# Editing a nanobody against Hyphomicrobium thioredoxin

The target is thioredoxin from Hyphomicrobium.

Target sequence: MLALASNAQAAELIMVRQTGCSWCALWDREIGPIYPVSDEGRFAPLRHIDLRAPLPSFITKPVTVTPTFILVEDDREIGRITGYPGETFFWGMLSEIFELSSFGQNKPS

Starting nanobody: EVQLVESGGGVVQPGGSLRLSCVASRIIPRLHIVAWYRQTPGNQRDWLATISSDGRTNYADSVKGRFTVSRDNAKNTVYLQMNSLRPEDTALYYCRDYRRSYWGQGTLVTVSS

This is the structural model for those sequences.
């Protein structure tokens, strides 16, 4: 019997942020209320990391802009979104990187 | 690009209740994630509540305990039950399916003493 139950530990969306980041605040207002209940949010729960804090060691590309969003799955960076381009473009970019993960093969339930 | 129509607004006294409806047009077969917002003149829209396709919900602190979002997938409709209404709840109320930029006309709620 195969039950590919959603494994929240397998994927995360890392939001690299910092104090005083106005684009981070805008994201919190526009996307933040939706993301936790979205299919994307169920598949890859949001994790905040401060810009000054270390990233997981498997993430080798530096982050210099906040916010930066990094989709990780099975200790691998799948894709990233640098900056916040506004609501419509953000969801589109998110969809593109999520399609590169197992989310694109199996929709979370 | 989804056409959503808000309804159910009106005039109520403080402490009263209203139920708002958010209906997708017949062109769109199924609502996905729907959120409710409200707006007063001169201010940005404030998020109130969100409901996912499978019924998961999220609420703004300002309305938690007084407002309940629900959905009836057979009718392709999302509801906002508003209880214990206060004068500061007076606003134009909007619903929106996520990932879509369209705002509807809204439905006006007036809470007057």
């Amino acid at each position: 019997m195969l039950a590919l139950a959603s494994n929240a530990q397998a994927a995360e969306l890392i939001m690299v942020r910092q104090t005083g980041c106005s684009w981070c605040a805008l994201w919190d207002r526009e996307i933040g209320p939706i993301y936790p209940v979205s299919d994307e949010g169920r598949f890859a729960p949001l994790r905040h990391i401060d810009l000054r804090a270390p990233l997981p060691s498997f993430i080798t590309k530096p982050v210099t802009v906040t916010p930066t969003f990094i989709l990780v799955e099975d200790d691998r960076e799948i894709g990233r979104i640098t900056g916040y381009p506004g609501e419509t473009f953000f969801w589109g970019m998110l969809s593109e990187i999520f399609e590169l993960s197992s989310f694109g093969q199996n929709k979370p339930s | 690009e989804v056409q959503l129509v808000e309804s159910g607004g009106g005039v109520v006294q403080p402490g009263g209740s209203l139920r708002l409806s958010c209906v997708a047009s017949r062109i769109i077969p199924r609502l996905h994630i729907v959120a409710w917002y409200r707006q007063t003149p001169g201010n940005q829209r404030d998020w109130l509540a969100t409901i996912s396709s499978d019924g998961r919900t999220n609420y703004a602190d300002s309305v938690k305990g007084r407002f309940t979002v629900s959905r009836d997938n057979a009718k392709n409709t999302v509801y906002l039950q508003m209880n214990s209404l206060r004068p500061e709840d007076t606003a134009l109320y909007y619903c929106r399916d996520y990932r879509r930029s369209y705002w509807g006309q809204g439905t006006l709620v007036t809470v007057s003493s």

Every structure here is modeled, so read each effect on binding as a prediction rather than a measurement.

## Facing the target's Ile34

Does the nanobody gain or lose affinity with Tyr98Val, in CDR3 (numbering sequentially along each chain)? It gains predicted affinity, by a large margin. The tyrosine lies against the target's Ile34 and Trp91, while valine touches only Ile34, and the binder's Ile33 also loses contact with the target's Val37. Fewer contacts don't explain a gain, though a compact, nonpolar side chain may fit this hydrophobic spot more easily than a ring. This variant becomes the template, the design on which further edits are made.

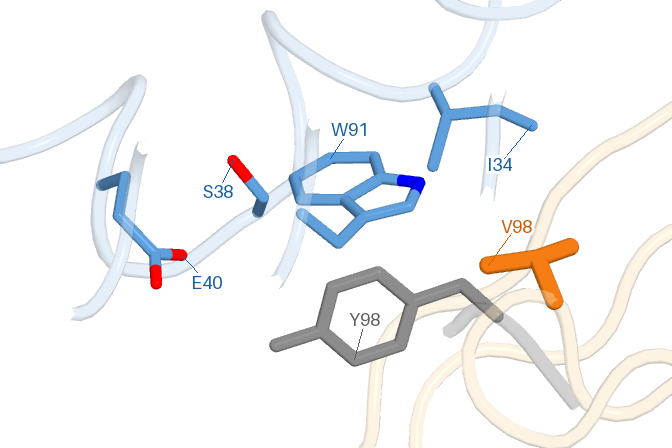
Tyr98Val near the target's Ile34, Ser38, Glu40 and Trp91, with the old side chain in gray, the new one in orange and target residues in blue. Dashes in these pictures mark polar contacts in a single prediction; only those that persist from model to model count as bonds in the text.

Would Thr50Val, in CDR2, strengthen the binder's grip? Yes, the modeled grip is stronger. Threonine hydrogen-bonds to the backbone of the target's Pro33 and rests against Ile34 and Val37. Valine, nearly the same shape, gives up the bond and keeps both hydrophobic neighbors, while the binder's Ile33 slips away from the target's Ile34. A methyl group probably suits these greasy surroundings better than a hydroxyl does. Val50 joins the template.

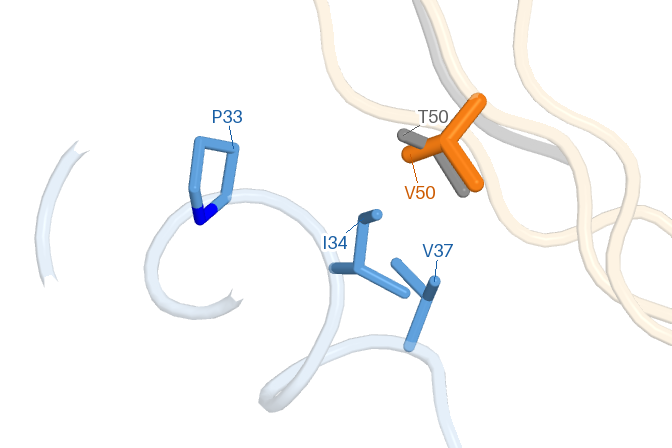
Thr50Val beside the target's Pro33, Ile34 and Val37.

## CDR2 along the target's Pro33 and Val37

Is Asn58Trp an improvement or a regression over the template? A large regression in predicted binding. Asparagine makes a hydrogen bond to the backbone of the target's Pro33. With tryptophan, the complex cannot be modeled reliably, so there are no new contacts to read. Losing a well-placed polar group is a plausible cause, and the added bulk may contribute. Asn58 stays.

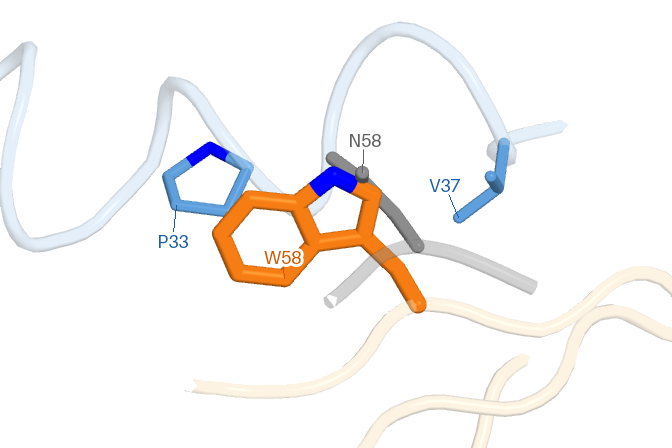
Asn58Trp with the target's Pro33 and Val37.

How does Ser52Leu fare against the target? It is predicted to fare far worse than the template. The small serine sits against the target's Val37, which might seem a natural partner for leucine, yet the variant settles into no trustworthy binding position. That leaves the cause uncertain, and the edit is dropped.

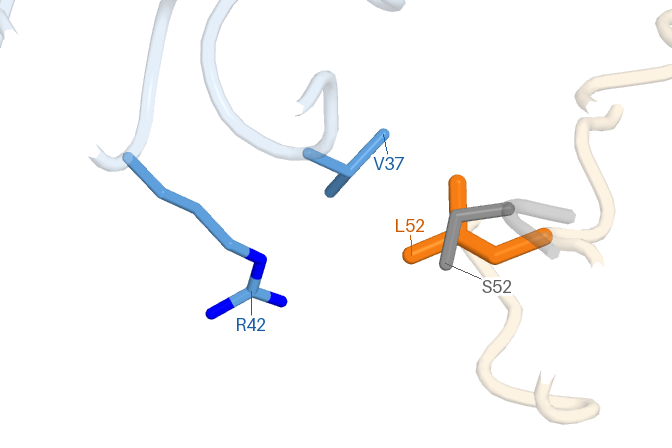
Ser52Leu near the target's Val37 and Arg42.

How does Ser52Thr alter the interaction? The computed interaction is diminished. Threonine keeps the hydroxyl and still meets the target's Val37, but the binder's Val50 no longer does. The extra methyl may cost a neighbor its contact without adding a useful one of its own. The template keeps serine.

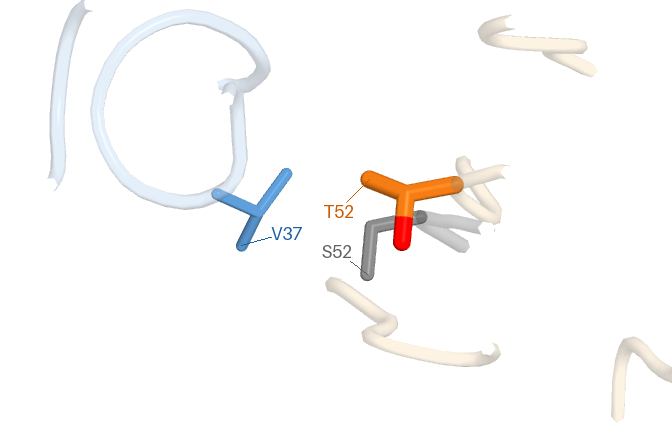
Ser52Thr next to the target's Val37.

Does Arg56Trp, also in CDR2, gain or lose affinity? Neither: predicted affinity is about the same. Arginine hydrogen-bonds to the backbone of the target's Val37 and lies along Val37 and Arg42, which brings two positive charges close together. Tryptophan touches both residues but has neither the bond nor the charge. The lost bond and the relieved repulsion may roughly cancel, and Arg56 remains.

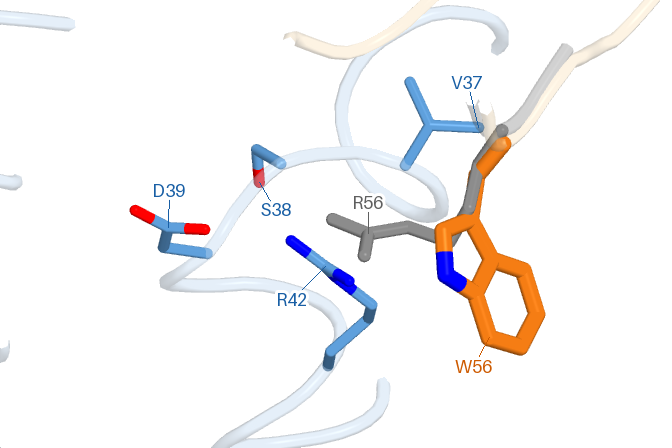
Arg56Trp among the target's Val37, Ser38, Asp39 and Arg42.

## The target's hydrophobic patch

Would Ile33Leu, in CDR1, tighten the hold on the target? Yes, it strengthens predicted binding. In the template, this isoleucine reaches only the target's Ser38. Leucine reaches Ile34, Val37 and Trp91 as well, and the binder's framework residue Trp47 picks up a contact with Ile34. The two side chains are the same size, so the gain likely comes from shape: leucine branches farther from the backbone and can spread across the patch. Leu33 is carried forward.

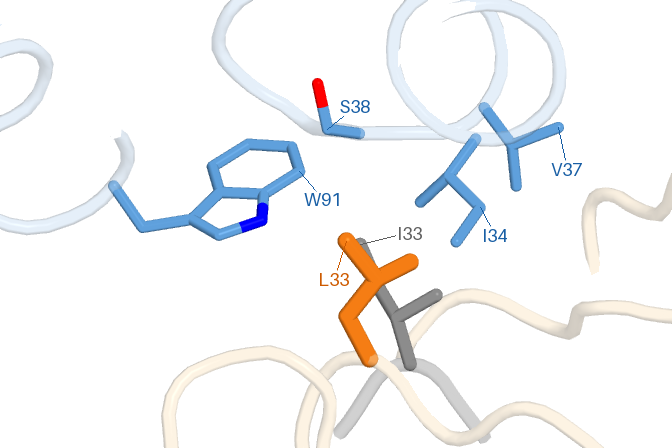
Ile33Leu with the target's Ile34, Val37, Ser38 and Trp91.

With Leu33 in place, is the reversal Val50Thr a step forward or back? A step back for modeled binding. Valine contacts the target's Ile34 and Val37, whereas threonine holds only Val37 and does not recover its original hydrogen bond to Pro33. A new contact between the binder's Gln44 and the target's Arg29 evidently fails to compensate. Both directions of this swap suggest that the site prefers a nonpolar side chain, and Val50 stays.

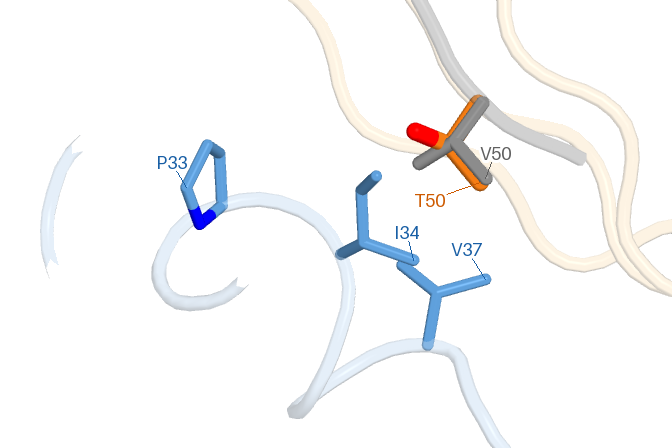
Val50Thr beside the target's Pro33, Ile34 and Val37.

## The rim, by the target's Asp39 and Thr88

How does Ser53Leu, in CDR2, compare with the template? The two are expected to bind about equally. Serine only grazes the target's Asp39, and leucine finds no consistent partner. A hydrophobic side chain presumably has little to gain beside a carboxylate at the edge of the interface. The edit is not kept.

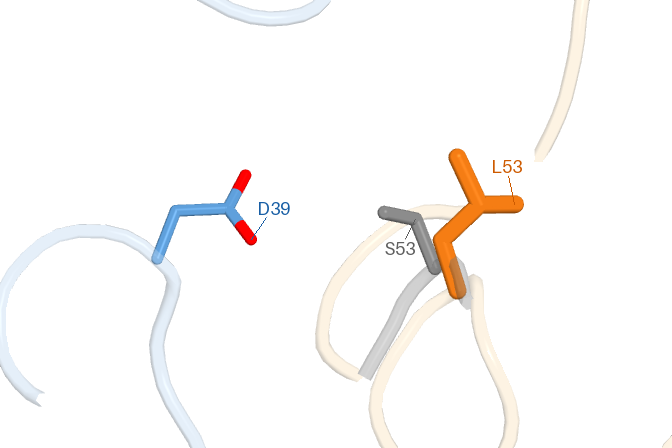
Ser53Leu near the target's Asp39.

What does Ser101Arg, in CDR3, do to the interaction? It leaves the predicted interaction essentially unaltered. Serine just brushes the target's Thr88, and the longer arginine makes fuller contact with it. The new charge forms no salt bridge, though, and the extra touch seems to be worth little. Ser101 stays.

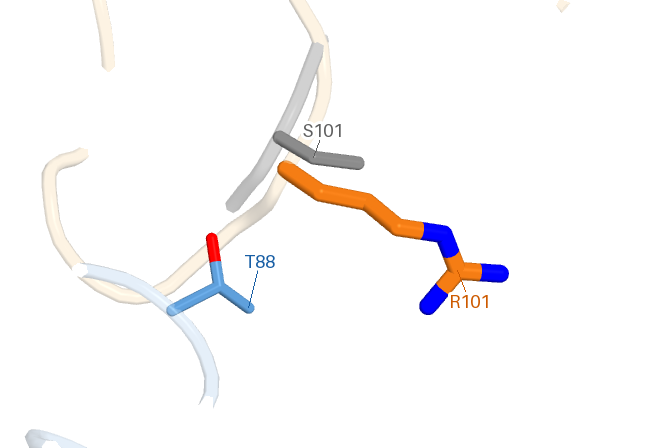
Ser101Arg beside the target's Thr88.

Does Ser101Ala raise or lower affinity? Neither, as computed affinity hardly moves. Alanine skims the target's Thr88 much as serine does, so the hydroxyl appears dispensable. With both a long, charged residue and a tiny, nonpolar one tolerated, this position probably carries little of the binding. The template is unchanged.

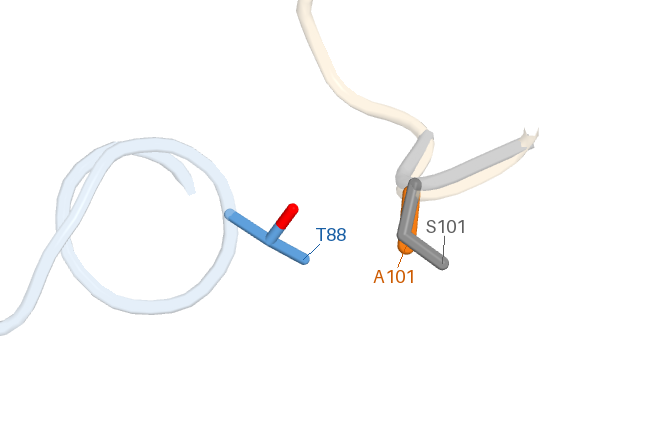
Ser101Ala beside the target's Thr88.

## Across CDR2 and CDR3

Would Ser52Ile strengthen the grip? No, predicted binding stays roughly where it was. Isoleucine keeps serine's contact with the target's Val37 and adds Ser38. Meanwhile the target's Asp39 changes partners, gaining a hydrogen bond from the binder's His32 and losing the salt bridge that Arg56 makes in the current template. These changes may offset one another. Since isoleucine is tolerated, neither size nor branching alone accounts for the leucine and threonine results, although those came on an earlier template. Serine is retained.

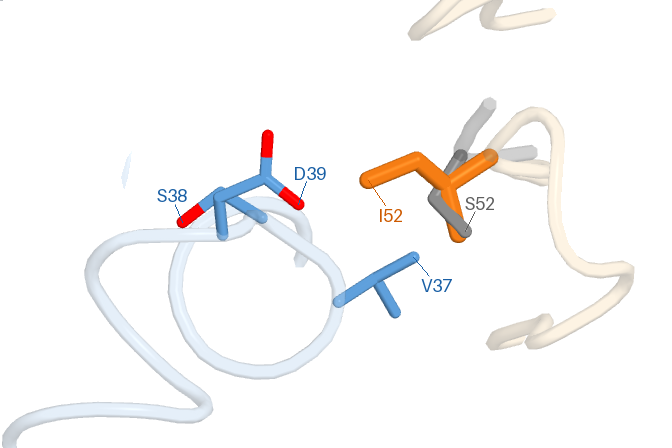
Ser52Ile with the target's Val37, Ser38 and Asp39.

Is Val98His an improvement or a regression? A steep regression, by prediction. In the current template, valine touches both Ile34 and Trp91 on the target. Histidine keeps only Trp91, and the binder's neighboring Arg99 loses its own contact with that tryptophan. Together with the tyrosine result, this suggests that rings bearing polar groups suit the site poorly compared with a small aliphatic side chain. Val98 stays.

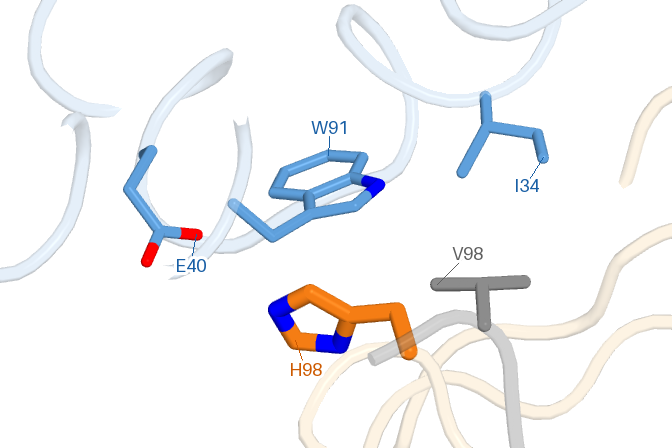
Val98His near the target's Ile34, Glu40 and Trp91.

How does Asn58Leu fare? Far worse than the template in modeled binding. Leucine is close to asparagine in size and makes a contact with the target's Val37, but its side chain cannot hydrogen-bond to the Pro33 backbone. With two quite different replacements both costly, that bond looks like the important feature. Asn58 is kept.

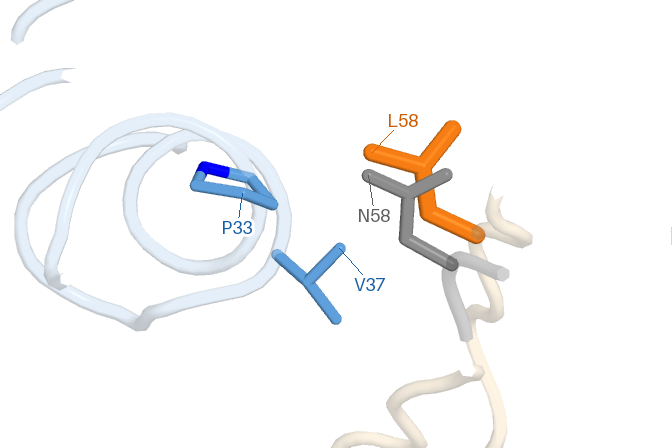
Asn58Leu with the target's Pro33 and Val37.

How does Ser52Thr affect the interaction now that the template carries Leu33? The predicted interaction is greatly diminished. Threonine again touches the target's Val37, as serine does, and again the binder's Val50 loses that contact. This time the salt bridge from the binder's Asp54 to the target's Arg42 goes too, which may explain the larger drop. Why threonine unsettles these neighbors when isoleucine does not is unclear. Ser52 remains.

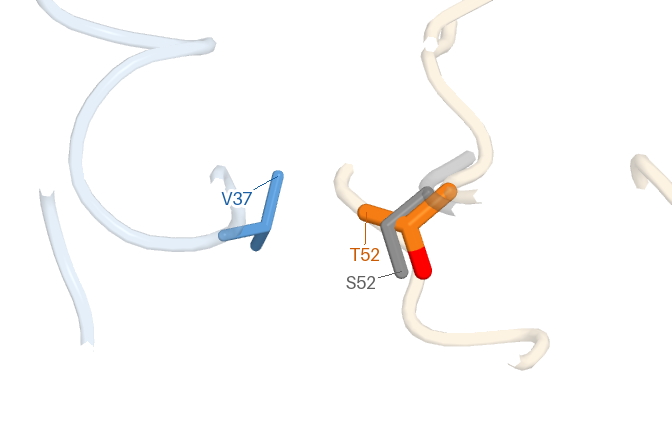
Ser52Thr next to the target's Val37, on the template carrying Leu33.

Does Arg100Gln, in CDR3, gain or lose affinity? Neither: expected affinity is about level. Arginine and glutamine each make only glancing contact with the target's Thr88, so the positive charge seems to contribute little here. The template keeps Arg100.

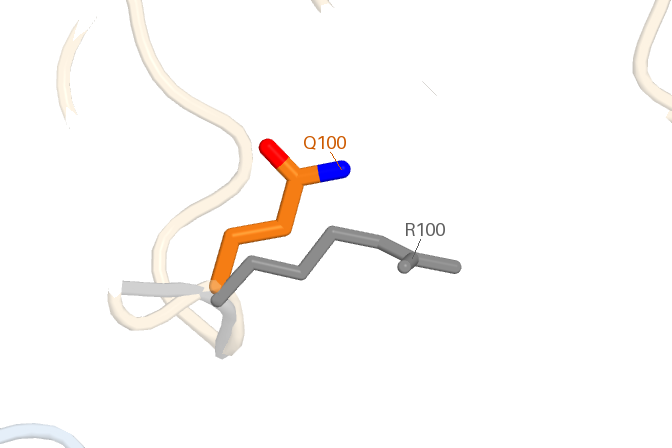
Arg100Gln, with no target residue close enough to be drawn.

## What this thioredoxin wants from a binder

The best design overall is Ile33Leu/Thr50Val/Tyr98Val. It is predicted to bind far better than the starting nanobody, and its interface is modeled with confidence.

Final sequence: EVQLVESGGGVVQPGGSLRLSCVASRIIPRLHLVAWYRQTPGNQRDWLAVISSDGRTNYADSVKGRFTVSRDNAKNTVYLQMNSLRPEDTALYYCRDVRRSYWGQGTLVTVSS

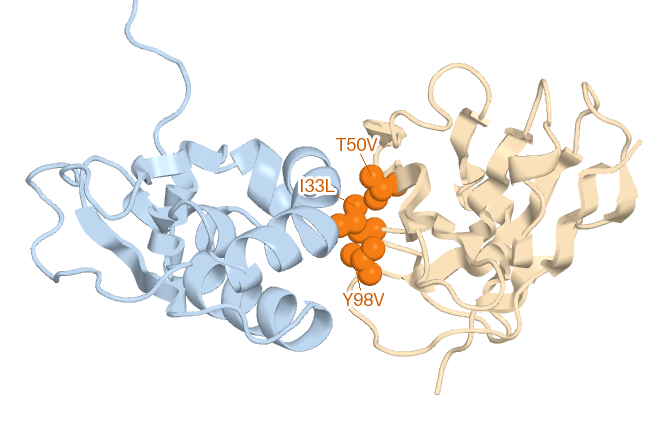
The whole final complex, with the target in pale blue, the binder in pale orange and the side chains that differ from the start as orange spheres.

The predictions favor modest aliphatic side chains against the target's helical residues Ile34, Val37 and Trp91. On the binder, that means leucine at 33 to span the patch and valine at 50 and 98, with Trp47 covering the target's Pro33 and Ile34.

Around this core, they favor keeping the binder's Asn58 for its hydrogen bond to the target's Pro33 backbone, and serine at 52, where isoleucine only draws level. The final model also has salt bridges from the binder's Asp54, Arg56, Arg96 and Arg99 to the target's Arg42, Asp39, Glu87 and Glu40, respectively. Of those binder residues only Arg56 is edited, with little predicted effect on an earlier template, so the value of each bridge remains open.

The modeled results argue against tyrosine or histidine at binder position 98, threonine at 50, leucine or threonine at 52, and leucine or tryptophan at 58. The edits tried at rim positions 53, 100 and 101 make little difference. What the predictions reward most is a well-fitted nonpolar surface over the target's hydrophobic patch, with the Asn58 hydrogen bond intact beside it.